# Shaping a nanobody against the S4 RNA-binding domain of uS4c

The target is the S4 RNA-binding domain of small ribosomal subunit protein uS4c from Euglena gracilis. The site spans helical surface, an exposed strand with its neighboring loop, and both ends of the chain.

Target sequence: MRLDNIVHRIGFAPTIMAAKQLINHGHICVDDKVINIPSFICQPKSIIKPKKSTVSENVIQKNIESKEL

Starting nanobody (VHH) sequence: EVQLVESGGGLVQPGGSLRLSCAASGFDMSKALLSWVRQAPGKGLEWVATIGSSGHEIDYVDSVKGRFTISRDNAKKSLYLQMNSLRAEDTAVYYCAAFILISPDSGYIIYYRGQGTLVTVSS

Predicted starting complex, target first:
Amino acid sequence: MRLDNIVHRIGFAPTIMAAKQLINHGHICVDDKVINIPSFICQPKSIIKPKKSTVSENVIQKNIESKEL
Amino acid sequence: EVQLVESGGGLVQPGGSLRLSCAASGFDMSKALLSWVRQAPGKGLEWVATIGSSGHEIDYVDSVKGRFTISRDNAKKSLYLQMNSLRAEDTAVYYCAAFILISPDSGYIIYYRGQGTLVTVSS
């Protein structure tokens, strides 16, 4: 499953293009590593989370608040 | 232990119908976004449909809109895909996928996928 698709579908970004931007700018971690390649293939049991920074967490939290999970 | 077990696949003629089921266990259904994804022979995974934890946020890939219906029953820990007006291009292994929220405050999501069920649409 491509990371950009996951980020979009779980509500971290409102569109696929916004998801690619979040990833390119280093706002997304997979298994505690910053992944900045939108086409990154996530394996089952991967943990996807915002980078632990105020900027990354604020951007993603605003997107989640505008979308019900 | 998280488990996702798909069933209901089989051989069907074009224009036919199938209903897929996914039995889920080992997690709180109310904290999971559920999806159907599929893999056609020799191709990558394609997202098909997604349903939010409350059952209200539903979305489909354009190629299945009007033909497929995703649903869930949290009490029965089940996800469903009703597939109508099936076409040869719908032939694929269909997987149940779960995106489980571990901590609402931290935004941690774990991705799980089942083993799949084969759907073959052929004359």

Numbering runs sequentially along each chain and follows no antibody scheme. At the start, the binder's CDR3 loop lies along target strand residues K45 to K49, CDR1 and CDR2 reach target E68 and L69, and the framework meets target M1, R9 and P44. Each step mutates the parent sequence, meaning the best design so far. All structures and binding changes are computed predictions, not measurements.

## Step 1: I109L

Binder I109, in CDR3, rests against target I10 and F12 and shares a backbone hydrogen bond with target I48. Can its isomer leucine do the same job?

Prediction: The variant scores below the parent sequence, which is kept. The binder can no longer be placed reliably. Isoleucine branches at its beta carbon and favors an extended backbone, so leucine may support the strand pairing less well.

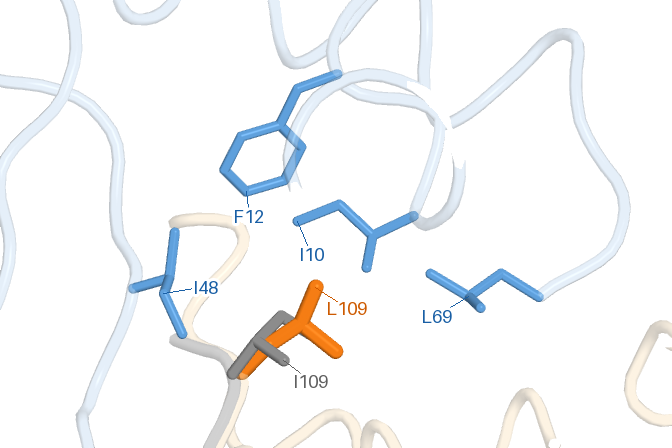
Binder mutation I109L, with the old side chain in gray, the new one in orange, and target I10, F12, I48 and L69 in blue. Each close-up shows one of several predicted models, with close polar atoms joined by dashes; the text counts only contacts that most of the models share.

## Step 2: L33Y

In CDR1, binder L33 lies against the target's terminal L69. What happens when it becomes tyrosine?

Prediction: Predicted binding is reduced, and leucine stays. No dependable complex emerges to show new contacts. A longer aromatic side chain with a polar tip may fit this leucine-to-leucine contact poorly.

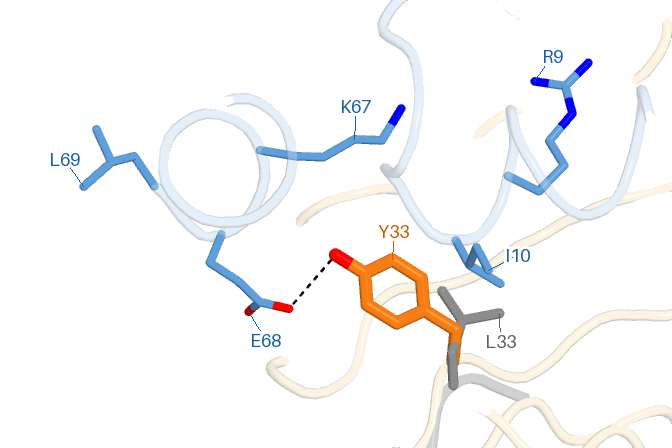
L33Y beside target R9, I10, K67, E68 and L69.

## Step 3: T50D and S53G

In the binder's CDR2, T50 grazes target R9, and S53 hydrogen bonds to the backbone of target L69. How do aspartate at 50 and glycine at 53 fare together?

Prediction: Predicted binding is essentially unchanged, so neither mutation is adopted. D50 forms a salt bridge with target R9, while G53 hardly reaches target L69. Binder L33 gains contact with target R9 and I10, and binder E57 no longer sits near the like-charged target E68. These gains may offset the lost hydrogen bond, or each change may matter little.

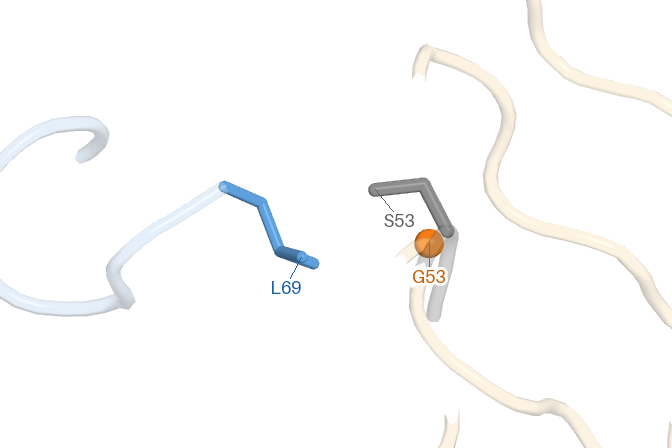
S53G next to target L69.

## Step 4: S53W and Y111V

Binder S53 bonds to the backbone of target L69. Binder Y111, in CDR3, contacts target M1, C42, Q43 and P44 and pairs its backbone with target K45 and S46. What follows from tryptophan at 53 and valine at 111?

Prediction: This pair scores far below the parent sequence and is dropped. The binder's placement becomes uncertain. Valine probably cannot cover the surface that tyrosine does, and tryptophan may crowd the target's tail, but this step cannot separate the effects.

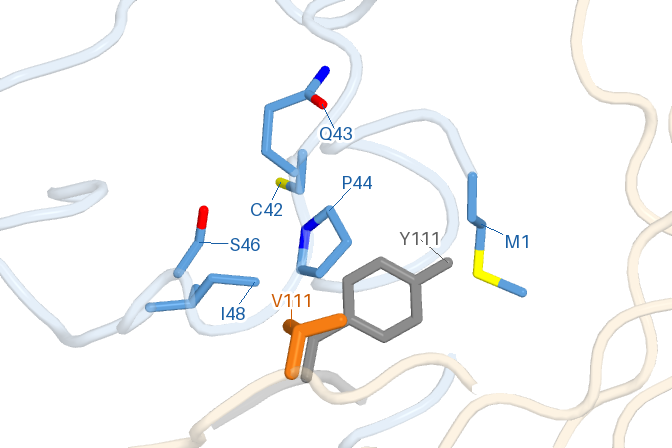
Y111V among target M1, C42, Q43, P44, S46 and I48.

## Step 5: T50F

Binder T50 makes only glancing contact with target R9. What does a phenylalanine ring do here?

Prediction: It reduces predicted binding, and threonine is retained. Aromatic rings can stack against arginine, but no trustworthy arrangement is found for this variant. There may be too little room for a rigid ring at this position.

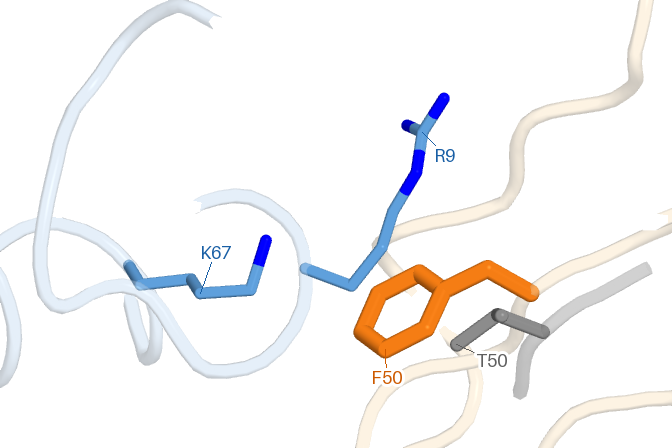
T50F near target R9 and K67.

## Step 6: Y111R and Y112F

Binder Y111 covers target M1 and the loop from C42 to P44, while its CDR3 neighbor Y112 leans on target K45. What if they become arginine and phenylalanine, respectively?

Prediction: Predicted binding is greatly reduced, and the parent sequence stands. The modelled complex is too uncertain to read. Putting a charge where a ring was packed seems more disruptive than removing a hydroxyl at 112, although neither mutation is tested alone.

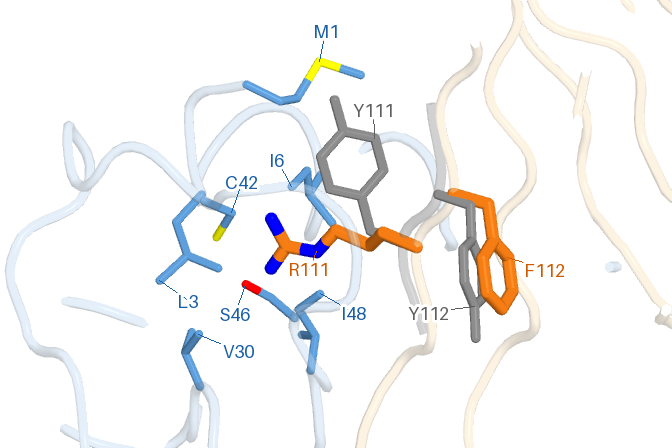
Y111R and Y112F laid onto the earlier design's pose, with target M1, L3, I6, V30, C42, S46 and I48.

## Step 7: F99L

Binder F99, in CDR3, sits on a hydrophobic patch formed by target M1, I6 and I10. How does the smaller leucine compare?

Prediction: Leucine scores below phenylalanine and is not kept. L99 still touches target I6 and I10, but both it and binder framework residue V37 lose target M1. The ring's reach appears to help hold this cluster together.

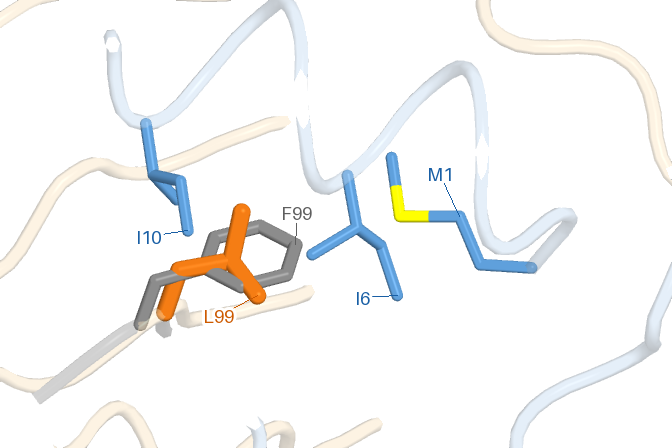
F99L against target M1, I6 and I10.

## Step 8: G107N

Binder G107, in CDR3, only brushes target F12, I48, K49 and P50. What comes of giving it an asparagine side chain?

Prediction: Predicted binding is improved, and G107N enters the parent sequence. N107 settles against target F12, P50 and I64 and hydrogen bonds to target Q61. It likely helps by filling space that glycine leaves empty while finding a polar partner for its amide.

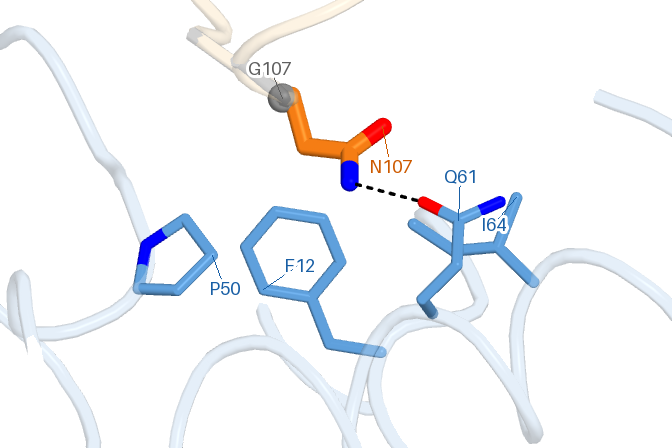
G107N with target F12, P50, Q61 and I64.

## Step 9: I109L alongside N107

Binder I109 still contacts target I10 and F12 and pairs with the backbone of target I48. Does leucine behave differently now that the binder carries N107?

Prediction: Leucine again scores below the parent sequence, so isoleucine remains. This time the contacts can be read: L109 keeps target F12 and the backbone bond but loses target I10. Binder L45 gains target M1 and binder I102 gains target I47, apparently without making up for leucine's different shape.

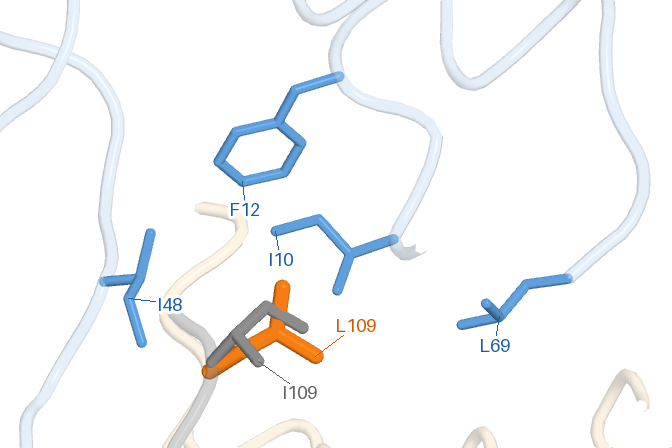
I109L facing target I10, F12, I48 and L69.

## Step 10: I109W

Binder I109 offers a compact side chain to target I10 and F12. What is the effect of the much larger tryptophan?

Prediction: Predicted binding is reduced, and the mutation is set aside. W109 keeps those contacts and the backbone bond to target I48, and it also reaches target L69. Binder W47 gains target M1. The contacts do not explain the decline, though the loss of beta branching might.

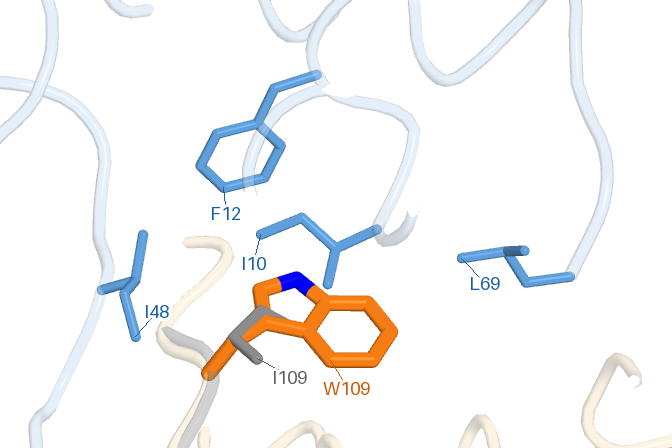
I109W beside target I10, F12, I48 and L69.

## Step 11: I109W and I110L

Binder I109 faces target I10 and F12, while I110, next in CDR3, lies across target K45 and I47. How does tryptophan at 109 fare with leucine at 110?

Prediction: The combination scores far below the parent sequence and is discarded. It yields no reliable binding geometry. Since I109W alone costs less, I110L appears to add damage in this setting, perhaps because removing adjacent beta-branched residues loosens the binder's strand.

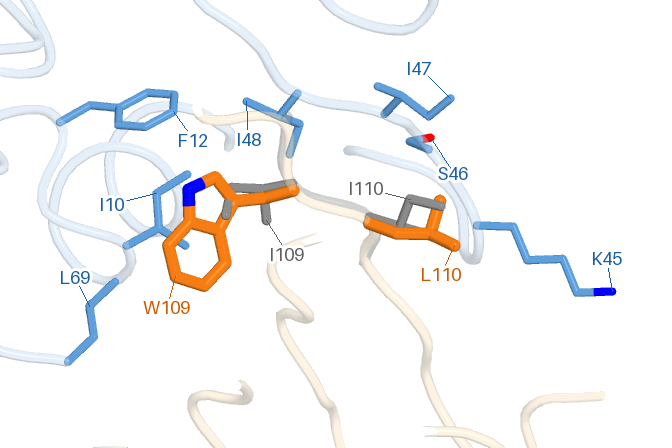
I109W and I110L with target I10, F12, K45 through I48, and L69.

## Step 12: Y108F and I109V

In CDR3, binder Y108 contacts target I47 and K49 and hydrogen bonds to the latter, while binder I109 meets target I10 and F12. What if they are trimmed to phenylalanine and valine?

Prediction: The variant scores about level with the parent sequence, which carries on unaltered. F108 keeps only its packing against target K49, whereas V109 preserves isoleucine's contacts, including the backbone bond to target I48. This fits a preference for beta branching at 109 and suggests that the hydroxyl at 108 is dispensable.

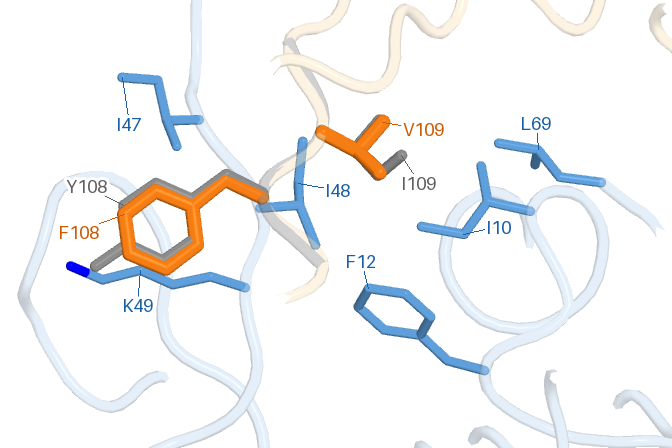
Y108F and I109V near target I10, F12, I47, I48, K49 and L69.

## Step 13: I110N and Y111M

Binder I110 spans target K45 and I47, and binder Y111 nestles between target M1 and the loop from C42 to P44. Can asparagine and methionine take their respective places?

Prediction: Predicted binding falls steeply, and both original residues stay. No convincing complex is found. Asparagine is polar and a poor strand former, while methionine lacks a flat ring, so either or both could be responsible.

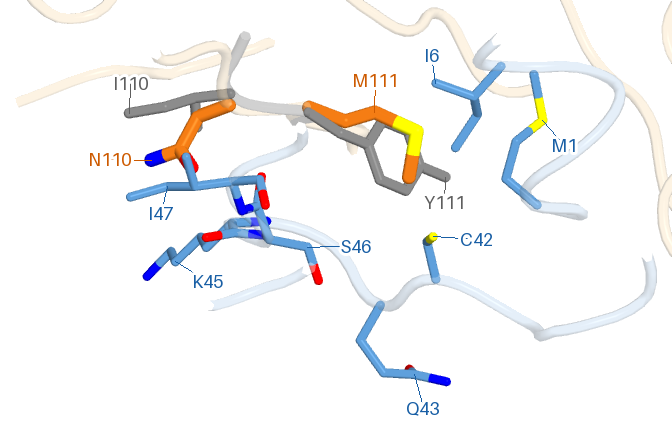
I110N and Y111M laid onto the earlier design's pose, with target M1, I6, C42, Q43, K45, S46 and I47.

## Step 14: F99Y

The ring of binder F99 touches target M1, I6 and I10. What difference does tyrosine's added hydroxyl make?

Prediction: Tyrosine scores far below the parent sequence, and F99 is retained. Y99 hydrogen bonds to the backbone of target M1 and contacts M1 and I6, but loses target I10. Binder V37 also loses target M1. Target R9 gives up binder W47 and its salt bridge with binder D59, meeting binder L33, T50 and the E57 backbone instead. Accommodating a polar group in this oily patch seems to shift the wider interface.

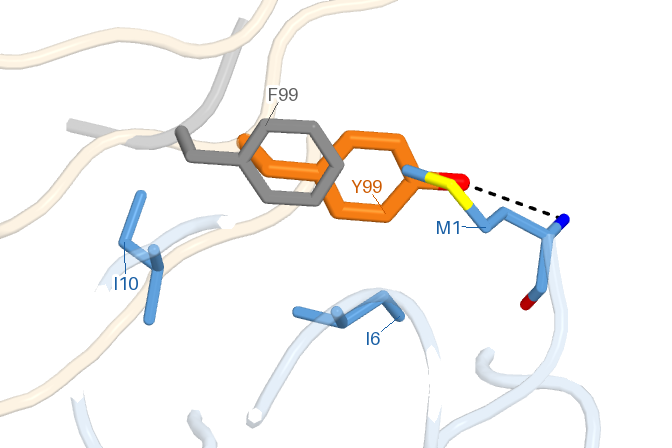
F99Y against target M1, I6 and I10.

## Step 15: Y111V

Binder Y111 contacts target M1, C42, Q43 and P44, with backbone bonds to target K45 and S46. What does valine do as the sole mutation?

Prediction: Predicted binding is sharply reduced, so tyrosine stays. The binder again lacks a well-defined position, showing that Y111V alone is enough for a large predicted loss. Valine suits strands, so the likely problem is the missing bulk and reach of tyrosine.

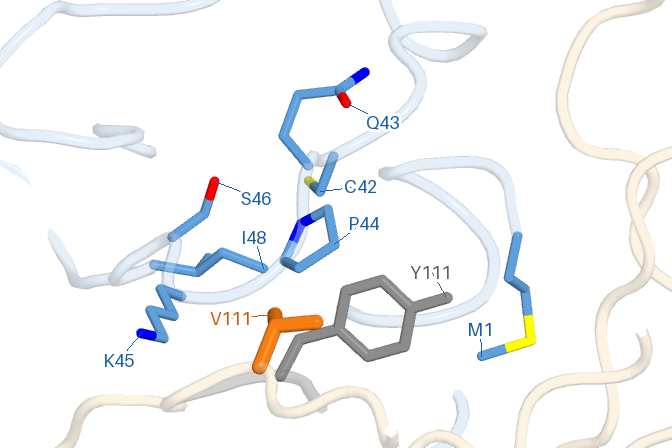
Y111V with target M1, C42 through S46, and I48.

## Step 16: D59F and Y108S

Binder D59, in CDR2, forms a salt bridge with target R9. Binder Y108 rests on target I47 and K49 and hydrogen bonds to K49. What results from phenylalanine at 59 and serine at 108?

Prediction: The pair scores above the parent sequence, and both mutations are carried forward. F59 lies against target R9, while S108 only skims target I47, I48 and K49. Binder framework residue W47 gains target M1, N5 and I6, although binder Y111 loses target C42. An aromatic partner for arginine and broader framework packing may outweigh the lost contacts, but neither mutation can be credited alone.

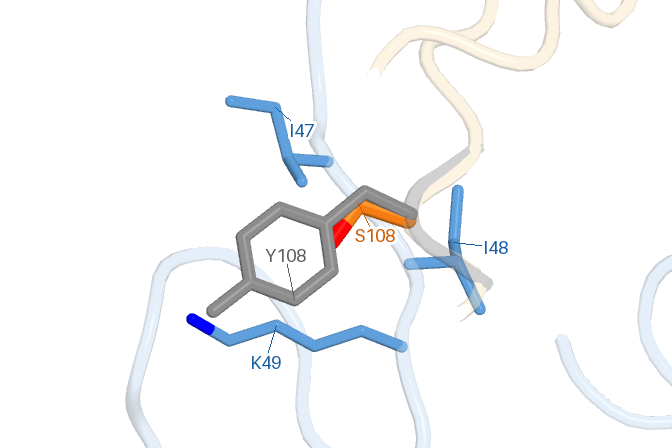
Y108S beside target I47, I48 and K49.

## Step 17: G52S

Binder G52, in CDR2, has no consistent contact with the target. Does serine change anything?

Prediction: Serine improves predicted binding and joins the parent sequence. S52 touches target E68 and hydrogen bonds to it, and binder I109 now reaches target L69. A small hydroxyl group suits the nearby glutamate and may steady the target's tail against the binder.

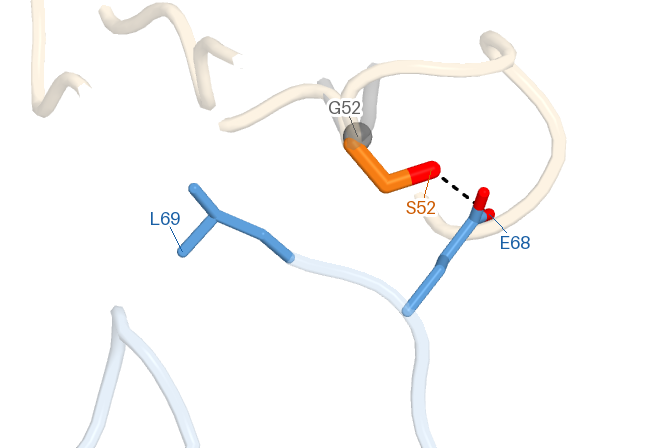
G52S next to target E68 and L69.

## Step 18: T50E

Binder T50 remains at the fringe of target R9. How does glutamate, with its long acidic side chain, compare?

Prediction: Predicted binding is about unchanged, and T50 is kept. E50 lies along target R9 and forms a salt bridge with it, while binder L33 gains target I10. As in the variant containing D50, the charge pair brings no clear benefit, possibly because stripping water from the charges offsets their attraction.

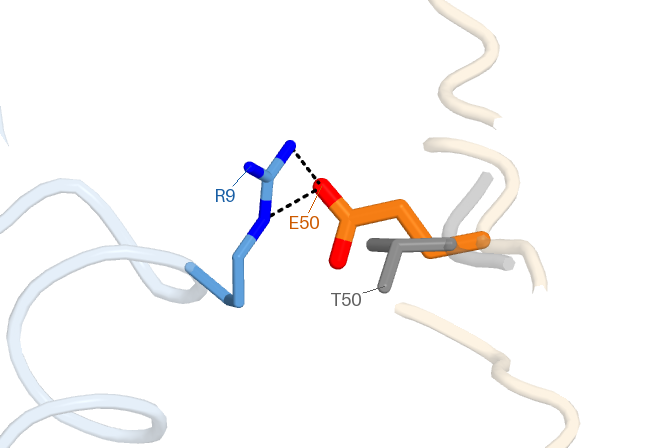
T50E with target R9.

## The resulting design: G52S, D59F, G107N and Y108S

The best design is the one from step 17. It scores far above the starting nanobody, and its interface is predicted with confidence.

Final sequence: EVQLVESGGGLVQPGGSLRLSCAASGFDMSKALLSWVRQAPGKGLEWVATISSSGHEIFYVDSVKGRFTISRDNAKKSLYLQMNSLRAEDTAVYYCAAFILISPDSNSIIYYRGQGTLVTVSS

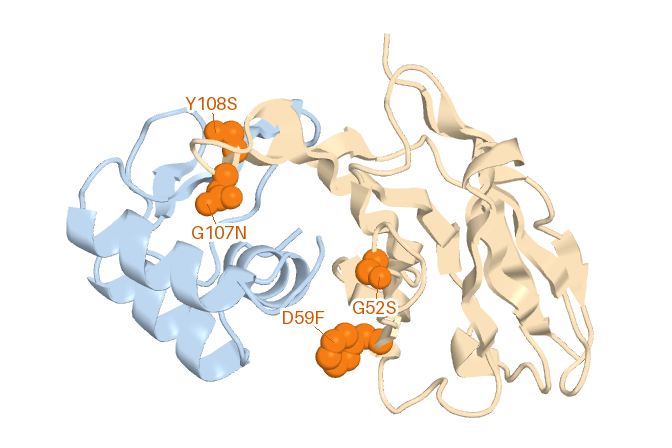
The whole final complex, with the target in pale blue, the binder in pale orange, and side chains that differ from the start as orange spheres.

## What this target wants from a binder

The predictions favor a CDR3 strand whose backbone pairs with target K45, S46 and I48. Along it, they favor tyrosine at binder 111 and a beta-branched hydrophobic residue at 109. Isoleucine is the safest choice at 110, though it is only changed in combination. Binder 99 does best as phenylalanine, spanning target M1, I6 and I10, with framework V37, L45 and W47 also gathered around target M1.

Around this core, predicted binding benefits from small polar side chains in place of glycine: binder N107 toward target Q61, and binder S52 toward target E68. Binder F59 against target R9 is favored together with binder S108.

The predictions argue against replacing binder Y111, shrinking F99 or adding a hydroxyl to it, putting leucine or tryptophan at 109, and introducing tyrosine at 33 or phenylalanine at 50. A salt bridge from binder 50 to target R9 brings no evident gain. On this surface, side-chain shape appears to be a better guide than added contacts alone.